The surface that the binder covered on this target, a DUF1040 family protein from Undibacterium nitidum, was mostly helical and rich in acidic side chains, with a few hydrophobic and basic ones among them. The binder was a nanobody (VHH), numbered here sequentially along its chain rather than by an antibody scheme. Every complex was modelled, and every binding outcome was a prediction drawn from those models.

Target sequence: MRPLERIDEISDLIKEIWNENPDMRYMQLLYTLQSSVSQKNMDVGKVEERVDKTYSRIGFDLFNIEDKEFKIFLENYLFEQRERNA

Starting nanobody: QVQLVESGGGLVQAGGSLTLSCVASGRTSSITVMGWFRQAPGKEREFVAAIIVSSGVTNYADSVKGRFTISRDDAKNTVYLQMNSLKPEETAVYYCAALAVTKKGGHYPYNMYWGQGTQVTVSS

At the start, target Phe79 lay against binder Val33, Phe37, Phe47, Ala50, Ala97, Leu99 and Met112. The binder's CDR2 loop met target Lys40, Ile72, Asn76 and Glu80, while CDR3 reached the stretch from target Asp8 to Glu16. Each design was made from the working design, meaning the best one up to that point.

The first design made two changes to the binder, A50K and Y108K. Ala50 had touched target Phe79, and Tyr108 had lain along target Asp8, Glu9 and Asp12. The predicted outcome was a large decline in binding, with no reliable placement of the nanobody. Crowding a charged lysine against Phe79 was a plausible cause, but the two changes were not separated.

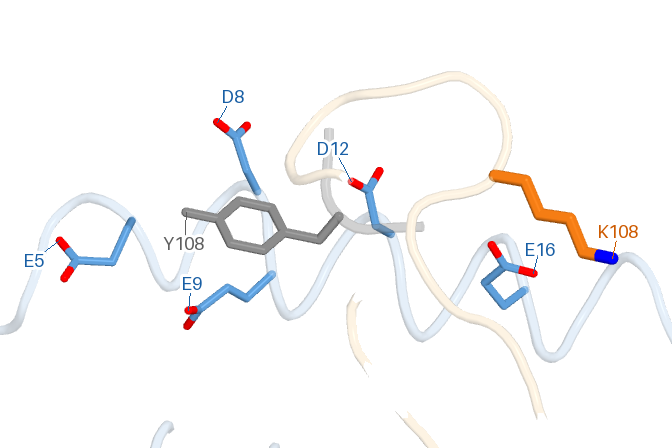
Y108K laid onto the earlier pose, with the old side chain gray, the new one orange, and target residues including Asp8, Glu9 and Asp12 blue. Throughout, dashed lines are the polar contacts of just the one model drawn; a bond that most other predictions lack is treated as absent in the text.

Variant M112A shortened a CDR3 methionine that rested on target Phe79 and Arg82. Predicted affinity fell far below that of the working design, and no dependable complex emerged. Alanine probably lacked the reach to cover the aromatic ring and the arginine's hydrocarbon stem.

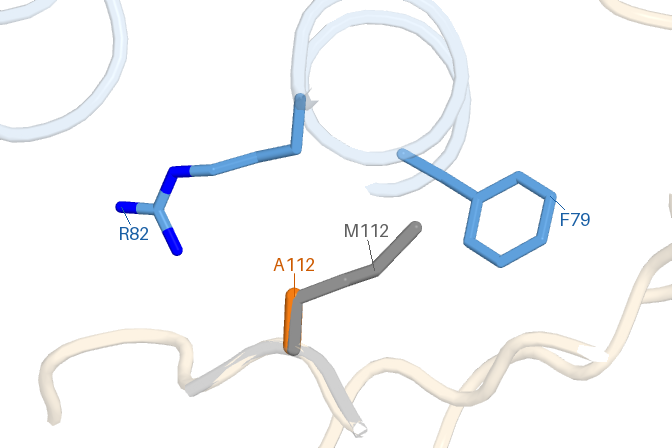
M112A laid onto the earlier pose, beside target Phe79 and Arg82.

Y110G removed a CDR3 ring that contacted target Leu13, Glu16 and Leu78, at a position with a backbone hydrogen bond to target Arg82. Modelled binding seemed far weaker, and the binding position became uncertain. Glycine likely both uncovered the leucines and loosened the loop.

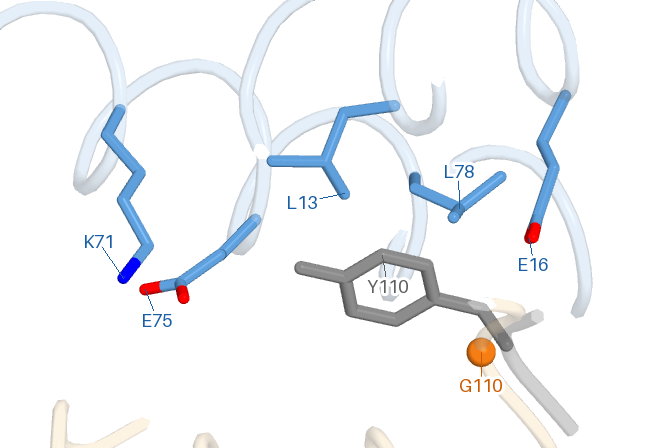
Y110G with target Leu13, Glu16, Glu75 and Leu78.

Another change to that tyrosine, Y110F, removed only its hydroxyl. The computed result was a decline in binding. Phenylalanine kept the same contacts, but binder Thr32 and Leu99 lost touch with target Glu75 while binder Val57 met target Ile72. The hydroxyl may have influenced how the nanobody sat, though the local contacts did not show how.

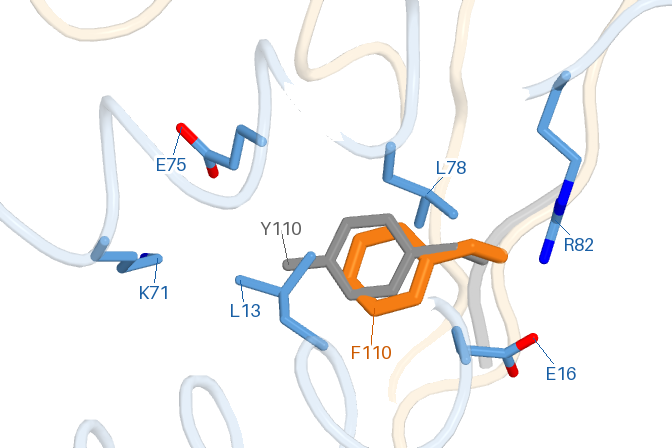
Y110F among target Leu13, Glu16, Glu75, Leu78 and Arg82.

Variant Y108E put an acid in place of the CDR3 tyrosine that covered target Asp8, Glu9 and Asp12 and had a backbone hydrogen bond to Asp12. Predicted affinity roughly matched the working design, and the change was not kept. The glutamate only grazed target Glu16, but binder Gly105 picked up a backbone bond to Asp12. That rearrangement, along with shifts in CDR2, may have offset the loss.

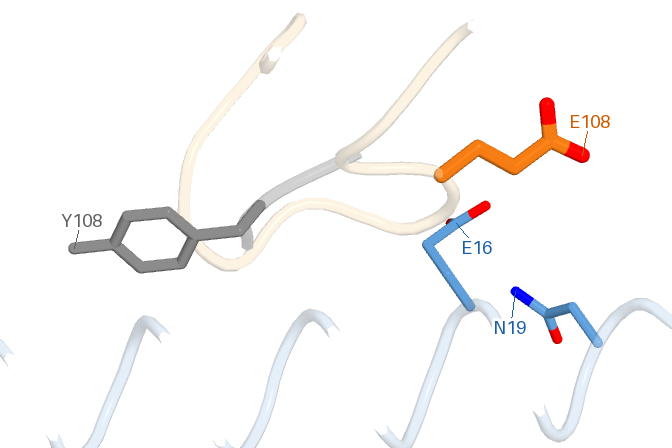
Y108E near target Glu16 and Asn19, with the old binder laid onto the new pose.

G106F added a ring to a CDR3 glycine that just brushed target Asp8 and Asp12. Expected binding strength was far lower, and the model found no convincing arrangement. The loop may have needed glycine's backbone freedom, or lacked room for the ring.

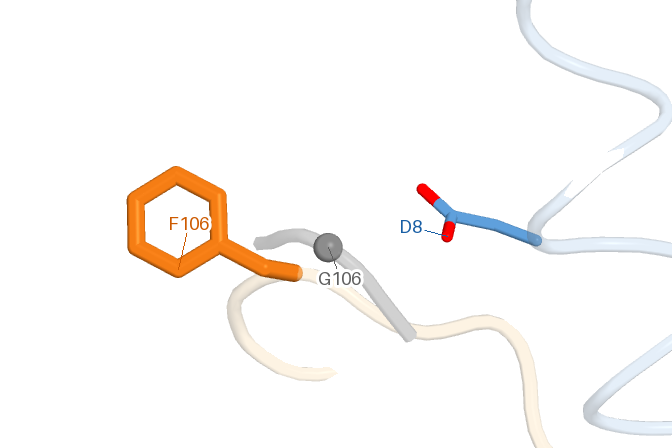
G106F laid onto the earlier pose, near target Asp8.

In CDR2, the change V57T replaced a valine that had no consistent contact with the target. The predicted outcome was an improvement, and this became the working design. Threonine only skimmed target Ile72, so contacts did little to explain the gain. A hydroxyl on a side chain of similar shape perhaps suited a partly exposed site.

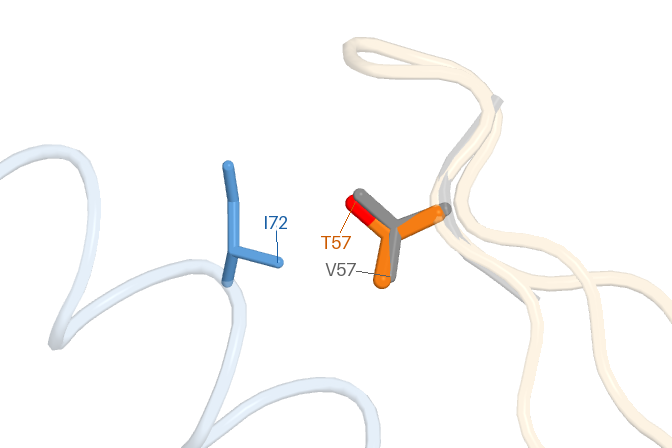
V57T beside target Ile72.

The next design paired N59Y with Y110I. In the working design, binder Asn59 hydrogen-bonded to target Asn76, and Tyr110 still lay against target Leu13, Glu16 and Leu78. Computed affinity dropped steeply, leaving no trustworthy complex. Either the loss of a compact polar partner or the exchange of a flat ring for a branched chain could have been responsible.

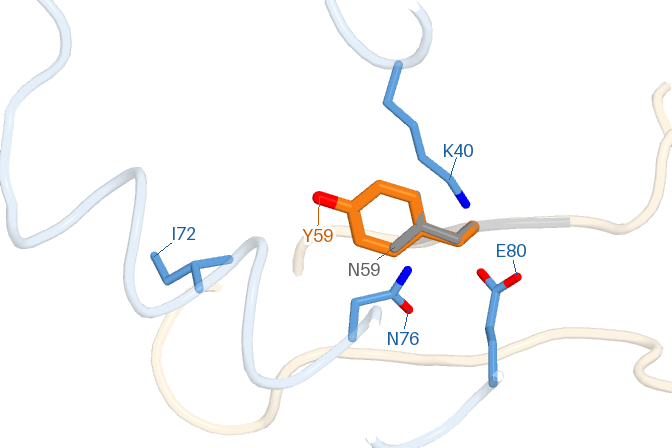
N59Y laid onto the earlier pose, with target Lys40, Ile72, Asn76 and Glu80.

L99H and H107Y came together in CDR3, where Leu99 pressed against target Leu78 and Phe79 and His107 scarcely reached target Asp12. Modelled binding appeared far weaker, and the nanobody could not be placed with confidence. A polar ring in the hydrophobic cluster was the likelier cause, although neither change was tested alone.

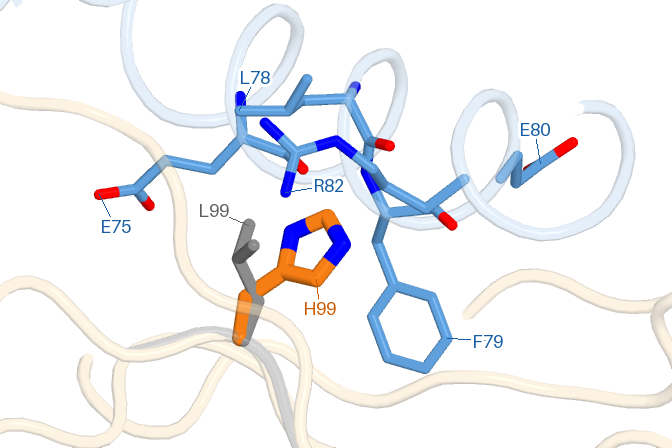
L99H laid onto the earlier pose, with target Glu75, Leu78, Phe79 and Arg82.

The change V33M lengthened a CDR1 residue that sat against target Glu75 and Phe79. The prediction was a large decline in binding, with no settled pose. The space that held valine was probably too shallow for methionine.

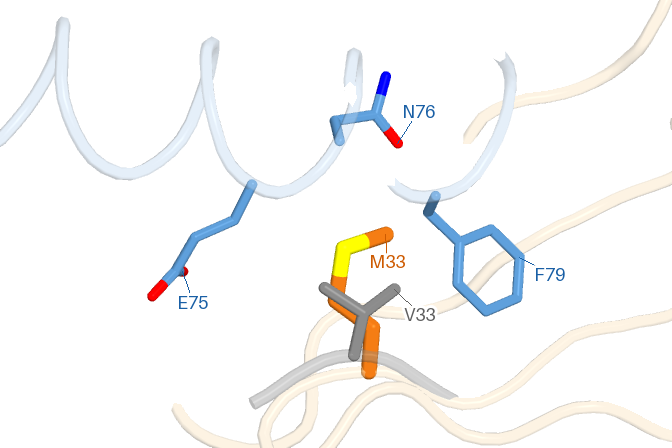
V33M with target Glu75, Asn76 and Phe79.

Variant T32E altered the neighbouring binder threonine, which touched target Glu75. Expected affinity decreased sharply, and the modelled complex was unreliable. Repulsion between the new carboxylate and Glu75 was a reasonable explanation, possibly compounded by the extra length.

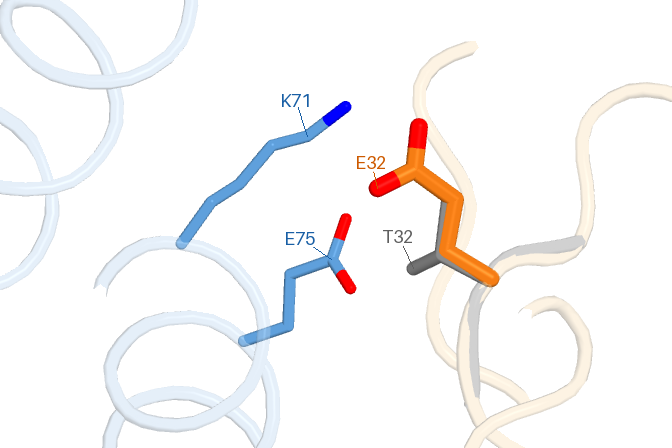
T32E laid onto the earlier pose, near target Lys71 and Glu75.

M34V shortened a CDR1 residue in only marginal contact with target Phe79. Predicted binding strength seemed level with the working design, which kept its methionine. Valine was equally peripheral, consistent with a side chain that usually points into the nanobody's own core.

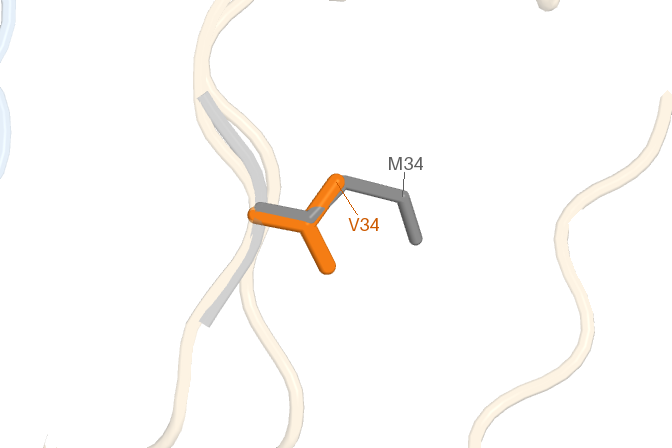
M34V, with no target residue close enough to be drawn.

One position along, the change G35M gave a side chain to a binder glycine at the edge of target Phe79. Computed binding declined heavily, and no clear binding position remained. Methionine probably occupied space that the target's ring needed, which would make glycine useful despite its scant contact.

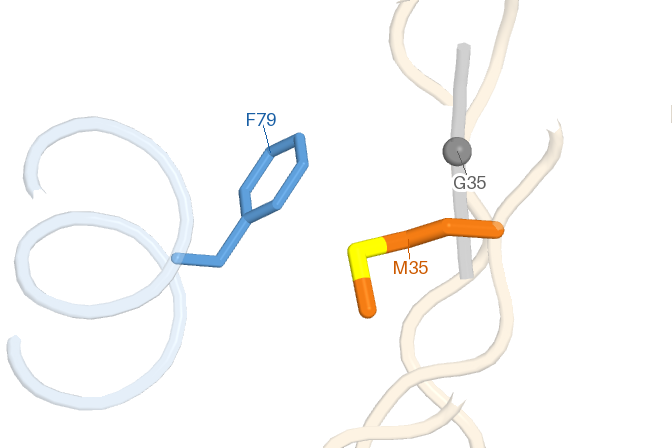
G35M beside target Phe79.

Variant T32A trimmed the CDR1 threonine lying against target Glu75. Predicted affinity increased, and the change was carried forward with V57T. Alanine hardly met Glu75, and binder Arg45 gained a contact with target Arg84. Taken with T32E, this suggested that a small, uncharged residue left Glu75 better accommodated.

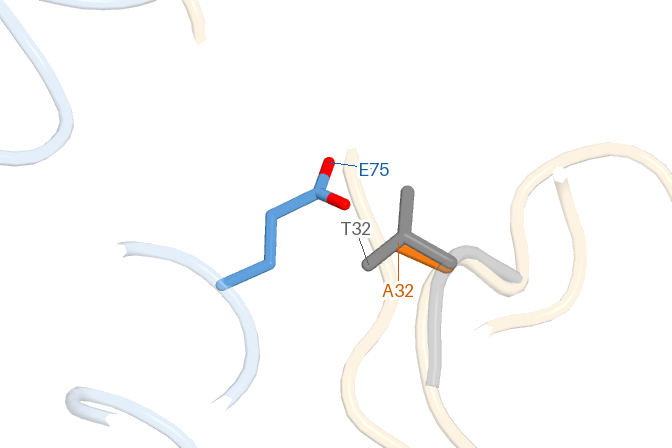
T32A beside target Glu75.

Y108H put a smaller ring where the binder tyrosine covered target Asp8, Glu9 and Asp12. Modelled binding seemed weaker than for the working design. Histidine kept those contacts and added a hydrogen bond to Asp12, but binder Tyr110 lost the packing and hydrogen bond it had by then formed with target Glu75. That loss may have outweighed the local gain.

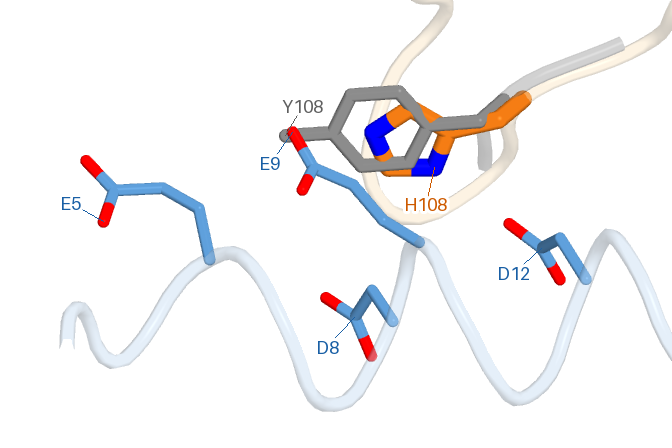
Y108H with target Glu5, Asp8, Glu9 and Asp12.

Two changes were then made in CDR2, I52N and S55G. Ile52 had rested on target Ile72 and Asn76, while Ser55 only brushed Ile72. The predicted outcome was an improvement, and both entered the working design. Asn52 stayed against Ile72 and hydrogen-bonded to its backbone, as well as to target Glu75 and Asn76. Gly55 made no lasting contact, but binder Ser54 and Thr57 closed onto Ile72, and binder Asn59 moved its hydrogen bond from Asn76 to target Glu80. The amide plausibly satisfied polar groups that isoleucine could only cover, though this design alone could not divide the credit.

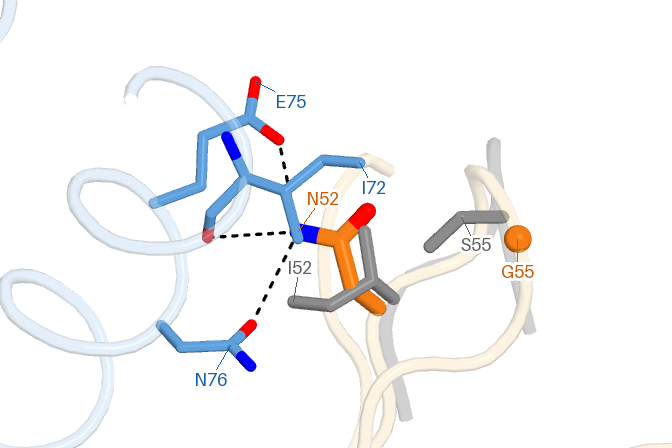
I52N and S55G with target Ile72, Glu75 and Asn76.

Another variant combined Y108K and Y110W. Binder Tyr108 had covered the acidic stretch around target Asp12, and Tyr110 had contacted target Leu13 and Leu78 while hydrogen-bonding to Glu75. Computed affinity decreased greatly. Lysine left that stretch for target Glu16. Tryptophan kept the leucines and reached Asp12 but lost Glu75, and binder Asn52 lost its bond to the backbone of target Ile72. Either change could have unseated the loops, and the positive charge evidently did not hold position 108 on its former acidic partners.

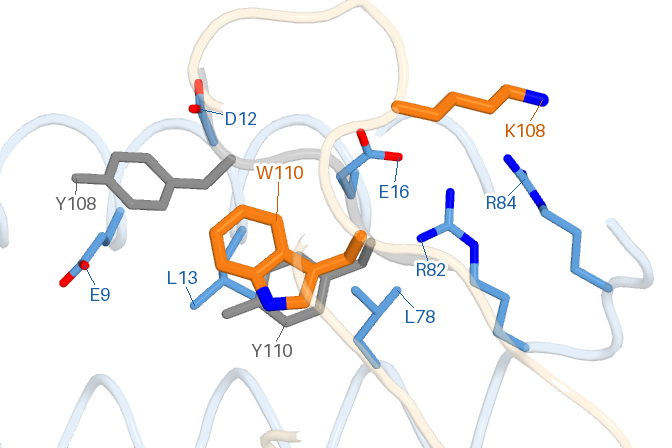
Y108K and Y110W with target Glu9, Asp12, Leu13, Glu16, Leu78 and Arg82.

N52I restored isoleucine at the binder position bonded to target Ile72, Glu75 and Asn76, leaving Gly55 in place. Predicted binding strength was far lower. Isoleucine touched Ile72 and Asn76 without the hydrogen bonds, and binder Ser54 and Thr57 came away from Ile72. This isolated Asn52 as important alongside Gly55, probably because its bonds held CDR2 against the helix.

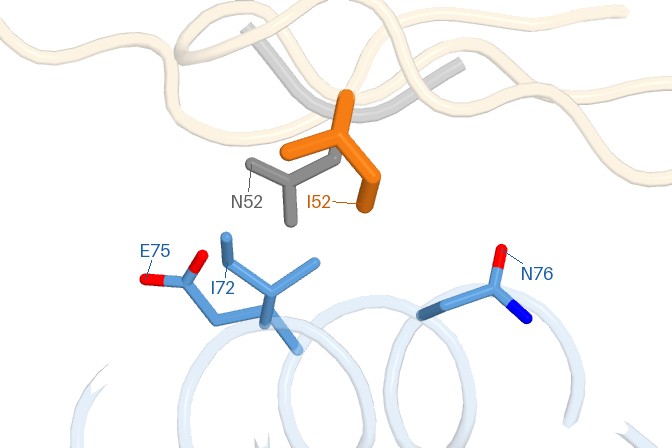
N52I with target Ile72, Glu75 and Asn76.

The change P109Y replaced the proline between binder Tyr108 and Tyr110, which had only glancing contact with target Glu16. The expected outcome was a large decline in binding, and no credible complex formed in the model. Proline's rigid backbone may have been positioning its neighbours.

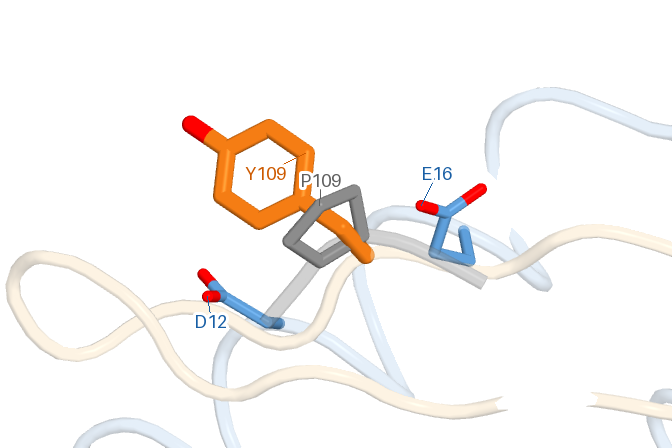
P109Y laid onto the earlier pose, near target Asp12 and Glu16.

The best design overall carried T32A, I52N, S55G and V57T. It was predicted to bind far better than the starting nanobody, although confidence in its modelled interface was only moderate.

Final nanobody: QVQLVESGGGLVQAGGSLTLSCVASGRTSSIAVMGWFRQAPGKEREFVAAINVSGGTTNYADSVKGRFTISRDDAKNTVYLQMNSLKPEETAVYYCAALAVTKKGGHYPYNMYWGQGTQVTVSS

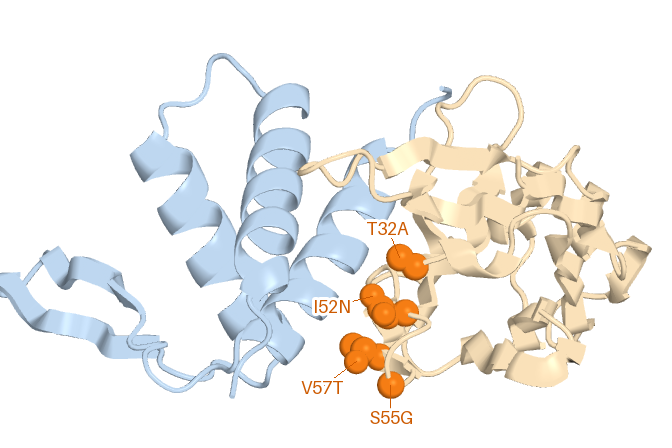
The whole final complex, with the target pale blue, the binder pale orange, and side chains that differ from the start as orange spheres.

The predictions favored a close-fitting hydrophobic pocket around target Phe79, built from binder Val33, Phe37, Phe47, Ala50, Ala97, Leu99 and Met112, with Gly35 leaving room. Beside it, they favored asparagine at binder position 52, bonding to target Glu75, Asn76 and the backbone of Ile72, with alanine at binder position 32 and threonine at 57. In CDR3 they preferred tyrosine at 110, whose ring covered target Leu13 and Leu78 while its hydroxyl could reach Glu75, and they favored keeping Gly106 and Pro109, probably for loop shape.

They argued against added bulk at binder positions 33 and 35, a short side chain at 112 and an acid at 32. Polar residues in the pocket also fared badly, though only in paired changes. Charge matching was a poor guide at binder position 108, where glutamate was tolerated, histidine did worse despite a new hydrogen bond, and lysine appeared only in pairs predicted to bind far more weakly.